Reshaping a minibinder against a winged helix-turn-helix domain

The starting design is an 82-residue minibinder that lays two of its three helices against its target, a winged helix-turn-helix domain-containing protein from an Actinomycetes bacterium.

Target sequence: MDGQSAELTPTEFKLLYTLAQQPGRVATRDELLQKIWGRRETHRDRTVDVFVGRLRDKIDRRASKHTFVQTRYGVGYKLEAVPK

Starting design: MSREEVIRYFQDIFLVLLIIAYEMTGVSEEARREFRRLFKEFYEAVEEAEEDPEALREAARILERMMRYLIRLRRELEKEKQ

The two are predicted to dock like this:
Amino acid sequence: MDGQSAELTPTEFKLLYTLAQQPGRVATRDELLQKIWGRRETHRDRTVDVFVGRLRDKIDRRASKHTFVQTRYGVGYKLEAVPK
Amino acid sequence: MSREEVIRYFQDIFLVLLIIAYEMTGVSEEARREFRRLFKEFYEAVEEAEEDPEALREAARILERMMRYLIRLRRELEKEKQ
């Protein structure tokens, strides 16, 4: 705890907030790209996937019993506590 | 601490509180809506906090409200176990 802060960047915090406003509901990659980066995905844009990975890693450092950022393959991501 | 450092510290506290809230079982949908509202208020305050010290103070007040709310909910859920 002492010096192991998650230290979310502004973009990572915005991603967490966006997922948290629709808990349990899958946010599509296009929705996330538009809401956070203001653009539409056209082809093989991995921006959302990269930032989700960073967010997931930082949350896992703070949570001992659950994971929170869940992947719905082919669709997107959602925030839901699932036991490890 | 600089203002930016305080903002990061508040965000880190908020993340811990959010984890606690999401790991709680038996929480009503009404309580979940309240957490979403608190998160929205906190997020908006933090966006303004770098340039507006009153927004930073507002963010602190929101953290306190969330902590008090979680303590109350935990107490209520423990009473239901008896």

On the binder's first helix, Arg8 and Asp12 hydrogen-bond to the backbone of the target's N-terminal loop, while Ile19, Tyr22 and Glu23 gather around target Phe68. The second helix covers target Phe13 and Tyr17. All structures and binding outcomes here are predictions, untested by experiment.

Each round makes replacements in the incumbent, the best design so far. Residues belong to the binder unless marked as the target's.

1. Arg8 bonds to the backbone of target Leu8, and Ile19 touches target Ile59, Arg62, Ala63 and Phe68. Would R8Q+I19V make a stronger or weaker binder? Weaker, by prediction. Gln8 keeps the bond and meets target Glu7, while Val19 retains only target Phe68 and Leu15 picks up target Arg62. These contacts do not settle the cause.

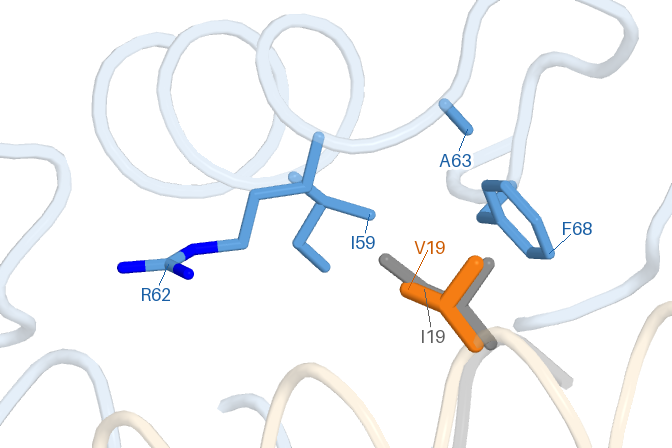
I19V beside target Ile59, Arg62, Ala63 and Phe68, with the old side chain gray, the new one orange and target residues blue. Each close-up shows one of several predicted models, with close polar atoms joined by dashes; some don't hold up in repeat predictions, and the text doesn't count them.

2. Asp12 forms a salt bridge with target Arg62, Leu15 touches target Leu8, Arg36 meets target Gln21 and Pro23, and Tyr43 covers target Phe13, Lys14 and Tyr17. If only improvements count, does D12L+L15M+R36K+Y43R qualify? It doesn't; predicted binding drops sharply. No reliable complex emerges, perhaps because a polar anchor and an aromatic cover disappear together.

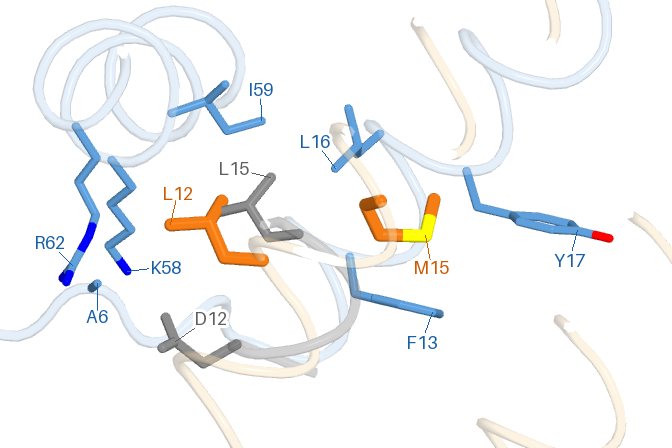
D12L and L15M amid target Ala6, Leu16, Ile59 and Arg62.

3. Gln11 rests against target Phe13, and Ile19 spans the patch around target Ile59 and Phe68. Does Q11R+I19V retain, exceed or fall short of the incumbent's binding? It is predicted to exceed it, and becomes the incumbent. Arg11 lies along target Leu8, Pro10 and Phe13. It and Asp12 now bond to the backbone of target Leu8, while Arg8 loses that bond and Asp12 leaves target Ser5 and Ala6. Phe14 gains target Leu16 and Tyr17, and Val19 again keeps only target Phe68. Arginine's long stem and polar tip may suit this junction of loop and helix, though neither replacement is tested alone.

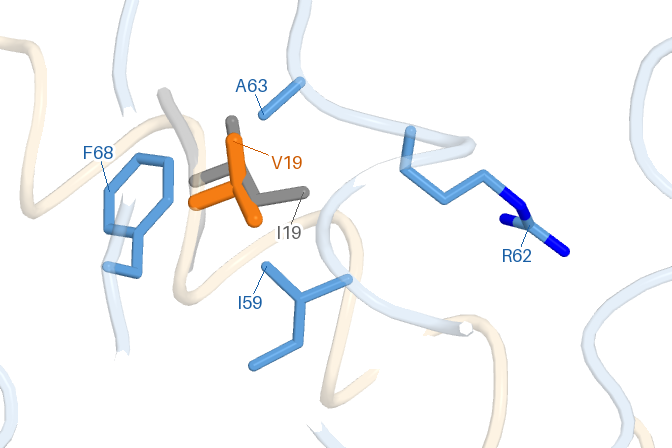
I19V with target Ile59, Arg62, Ala63 and Phe68.

4. Arg11, Val46 and Glu47 all touch target Phe13, while Tyr22 bonds to the backbone of target Ala20 and meets target Pro23, Phe68 and Leu79. Where does R11W+Y22L+V46L+E47F belong: stronger, weaker or unchanged? Much weaker, as modelled. The binder cannot be placed with confidence. Crowding around target Phe13 by bulkier side chains is one possible cause.

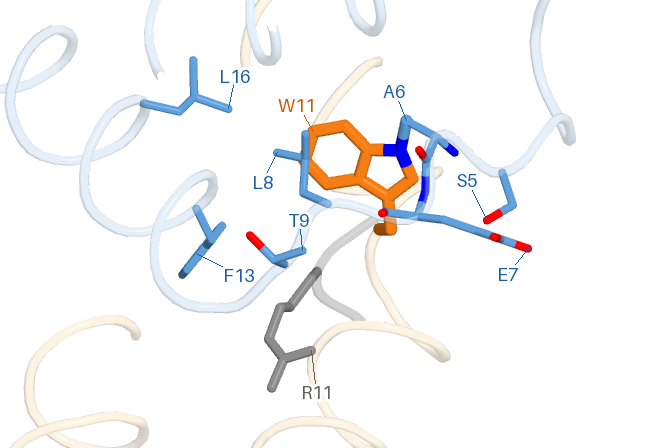
R11W near target Glu7, Leu8, Thr9 and Phe13.

5. Arg11 and Asp12 both hydrogen-bond to the backbone of target Leu8. Would R11E+D12K strengthen or weaken binding? The prediction weakens it greatly. There is no dependable structure to inspect, but reversing both charges plausibly disrupts the pairing with the target's loop.

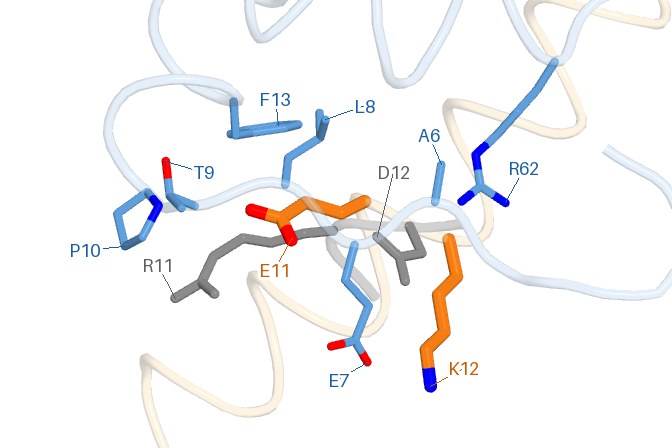
R11E and D12K near target Glu7, Leu8, Phe13 and Arg62.

6. Glu23 bonds to target His66 and touches target Phe68, whereas Met1, Glu48 and Leu70 make no lasting target contact. Does M1P+E23S+E48K+L70I qualify as an improvement? It doesn't; predicted binding is about flat, and the incumbent stays. Ser23 only grazes its predecessor's partners, the other three remain off the interface, and Asp12 gains a bond to target Ser5. The bond to target His66 appears dispensable here.

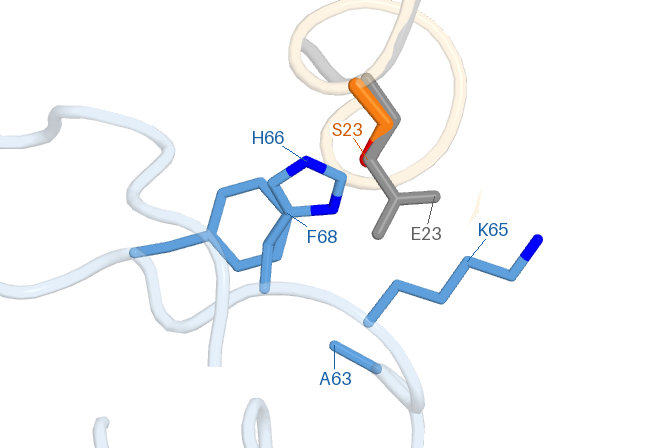
E23S beside target His66 and Phe68.

7. Arg8 now just brushes target Glu7, while Tyr43 lies over target Phe13, Lys14 and Tyr17. Does R8M+Y43T match, beat or fall short of the incumbent? It falls far short in predicted binding. No trustworthy arrangement is found. Threonine may be too small to stand in for the ring, although Met8 could contribute.

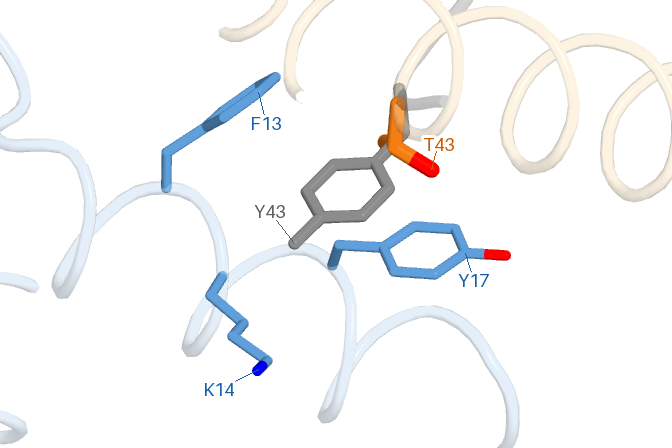
Y43T laid onto the earlier design's pose, with target Phe13, Lys14 and Tyr17.

8. Phe14 and Tyr43 both contact target Phe13 and Tyr17. Is F14M+Y43W stronger, weaker or no different? Far weaker, by computation. The binding geometry becomes uncertain. This aromatic patch may need particular shapes, which a flexible methionine and a larger tryptophan together fail to supply.

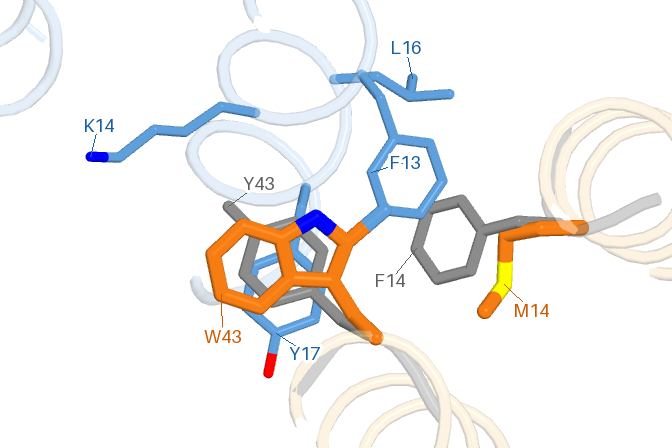
F14M and Y43W with target Phe13, Lys14, Leu16 and Tyr17.

9. Arg8 skims target Glu7, and Asp12 bonds to the backbone of target Leu8. Would you call R8W+D12R a stronger or weaker binder? Weaker, the prediction says. Trp8 spreads over target Glu7, Leu8 and Thr9, Arg12 meets target Glu7, and Val16 reaches target Arg62. However, positions 11 and 12 both lose their backbone bonds, which the extra packing seemingly cannot repay.

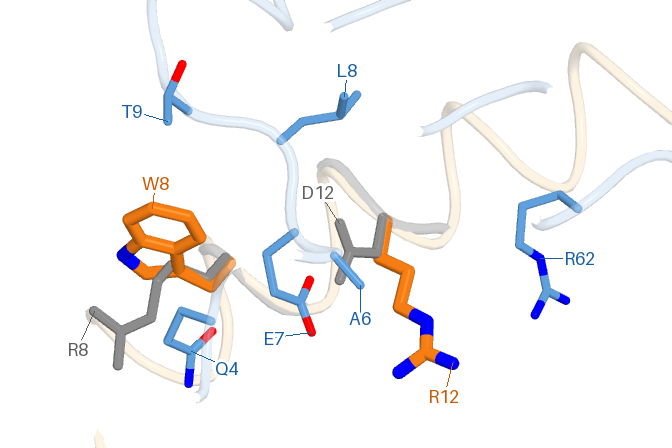
R8W and D12R near target Glu7, Leu8, Thr9 and Arg62.

10. Tyr22 and Glu23 flank target Phe68, Lys40 touches target Tyr17, and Glu47 touches target Phe13. With room only for better binders, does Y22I+E23L+K40W+E47L earn a place? No; computed binding falls steeply. The variant has no convincing docked position. Stripping polar groups from the rim may remove interactions that orient the helices.

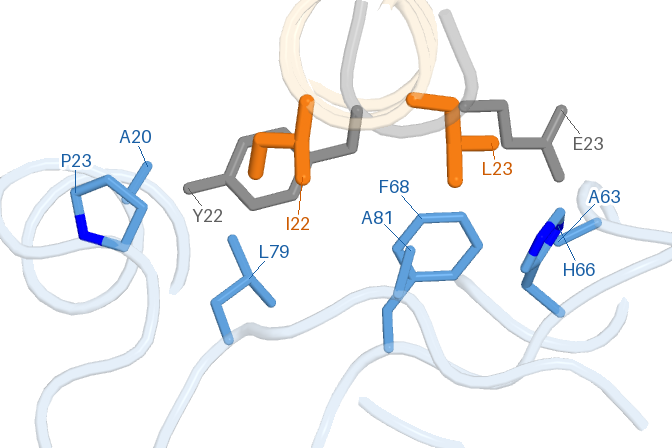
Y22I and E23L laid onto the earlier design's pose, near target Pro23, His66, Phe68 and Leu79.

11. Arg11 links target Leu8, Pro10 and Phe13, while Phe39 has only a glancing contact with target Tyr17. Does R11V+F39W retain, exceed or fall short of the incumbent's binding? It is expected to fall far short. Its contacts cannot be read reliably, but valine lacks arginine's reach and hydrogen-bonding tip, and tryptophan may be hard to accommodate.

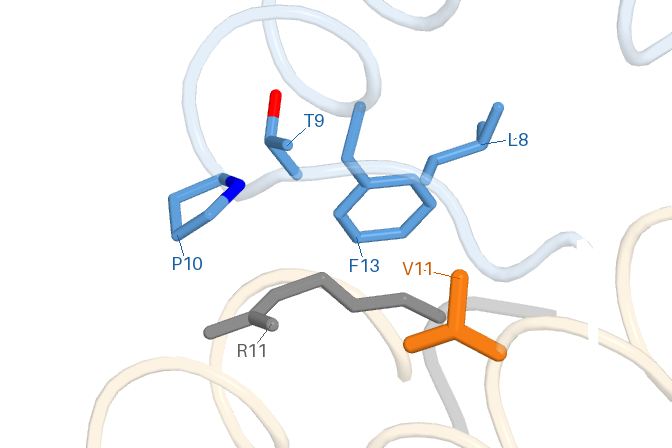
R11V beside target Leu8, Thr9, Pro10 and Phe13.

12. Arg11 holds the target's loop, Leu15 nestles among target Leu8, Leu16, Ile59 and Arg62, Glu23 bonds to target His66, and Lys40 meets target Tyr17. Which bin takes R11I+L15F+E23S+K40I: stronger, weaker or unchanged? Weaker, by a wide predicted margin. No clear binding mode results. Losing Arg11 and overfilling the site of Leu15 are plausible causes, since E23S was tolerated in round 6.

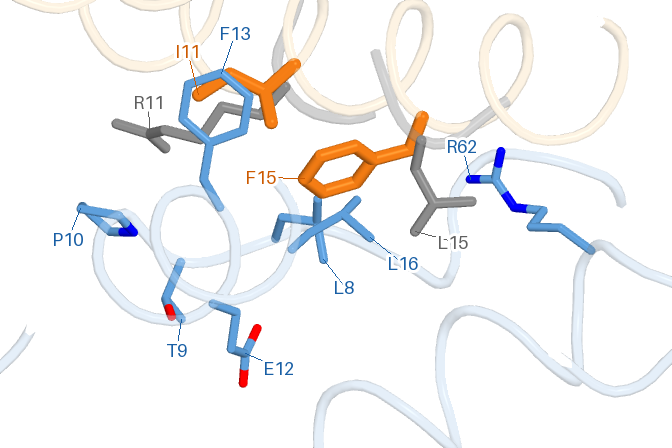
R11I and L15F laid onto the earlier design's pose, near target Leu8, Phe13, Leu16 and Arg62.

13. Arg8 lightly contacts target Glu7, while Ile13, Gly26 and Met67 have no regular partner on the target. Would R8Q+I13R+G26D+M67R bind more strongly or more weakly? More strongly, as predicted, and all four replacements carry forward. Gln8 settles against target Glu7 and bonds to the backbone of target Leu8, while the others stay off the interface. That bond may help, but R8Q was also part of the loss in round 1, so context or indirect effects could matter.

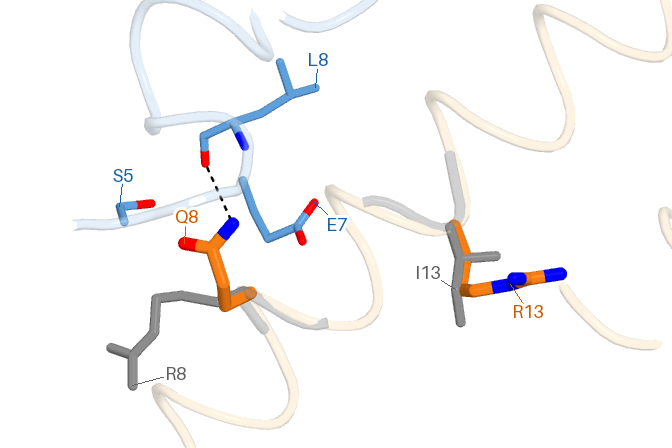
R8Q and I13R with target Ser5, Glu7 and Leu8.

14. Leu18 touches target Leu16 and Leu79, while Tyr22 bonds to the backbone of target Ala20 and meets target Pro23, Phe68 and Leu79. Does L18V+Y22L qualify as a gain? It qualifies; predicted binding rises, making this the incumbent. Val18 contacts target Leu16 and Ala20, and Leu22 keeps target Phe68 and Leu79. Arg36 trades target Pro23 for a hydrogen bond with target Gln21, and Phe39 reaches target Ala20. The smaller side chains may let the second helix sit closer. Y22L also appeared in round 4, a reminder that a losing combination need not condemn each member.

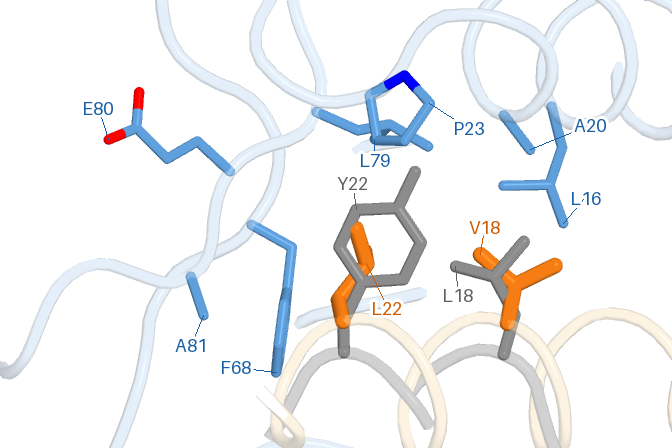
L18V and Y22L among target Leu16, Ala20, Phe68 and Leu79.

15. Leu15 sits by target Leu8, Leu16, Ile59 and Arg62, Val19 touches target Phe68, and Tyr43 and Val46 share target Phe13. Does L15M+V19D+Y43F+V46A equal, exceed or trail the incumbent? It trails far behind in modelled binding. Its placement is unresolved. Putting a charged aspartate against target Phe68 is a likely cost, though the other replacements may add to it.

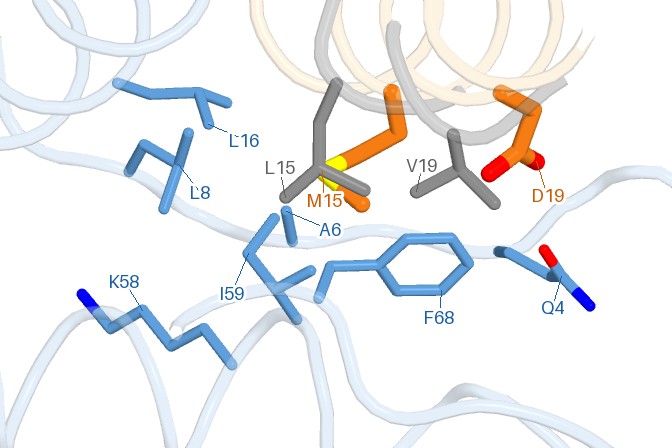
L15M and V19D near target Leu8, Leu16, Ile59 and Phe68.

16. Leu22 contacts target Phe68 and Leu79, and Glu23 contacts target His66 and Phe68. Is L22I+E23D stronger, weaker or unchanged? About unchanged in predicted binding, so the incumbent stays. Ile22 adds target Pro23 and Glu80, Asp23 bonds to target His66, and Val19 reaches target Ile59. These extra contacts bring no clear benefit, and the structure does not show why.

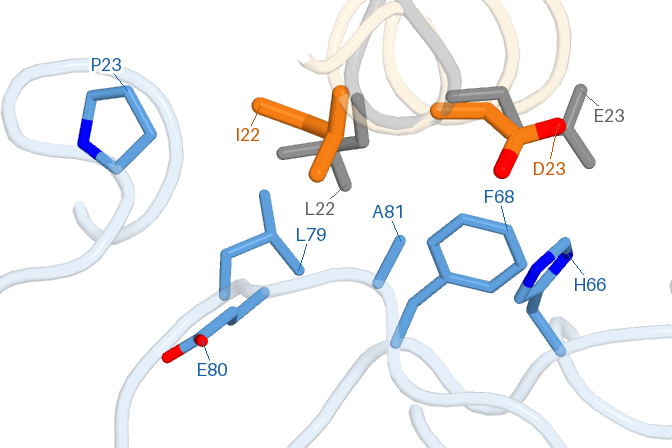
L22I and E23D beside target Pro23, His66, Phe68, Leu79 and Glu80.

The best design overall comes from round 14 and carries R8Q+Q11R+I13R+L18V+I19V+Y22L+G26D+M67R. It is predicted to bind far better than the start, with a confidently modelled interface.

Final design: MSREEVIQYFRDRFLVLVVIALEMTDVSEEARREFRRLFKEFYEAVEEAEEDPEALREAARILERMRRYLIRLRRELEKEKQ

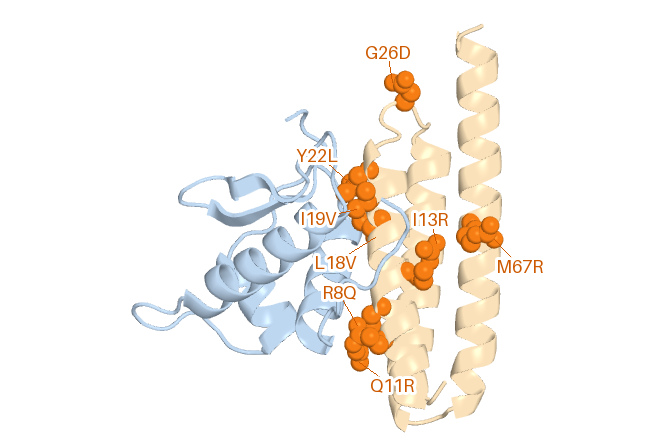
The final complex, with the target pale blue, the binder pale orange and side chains that differ from the start as orange spheres.

Along the target's N-terminal loop, the predictions favor Gln8 and Asp12 as hydrogen-bond partners for the backbone, with the long Arg11 lying across target Leu8, Pro10 and Phe13. Over target Phe13 and Tyr17, they favor the aromatic pair Phe14 and Tyr43, bordered by Lys40 and Val46. Every variant that replaces Arg11, Asp12 or Tyr43 fares worse, although always alongside other changes.

Across the hydrophobic surface formed by target Leu16, Ile59, Phe68 and Leu79, the predictions favor modest aliphatic side chains: Leu15, Val18, Val19 and Leu22. Position 23 looks permissive, accepting serine or aspartate in otherwise tolerated combinations. The changes they suggest avoiding are charge reversals beside the target's loop, extra bulk around target Phe13, a charge at position 19, and wholesale conversion of the polar rim to hydrophobic residues.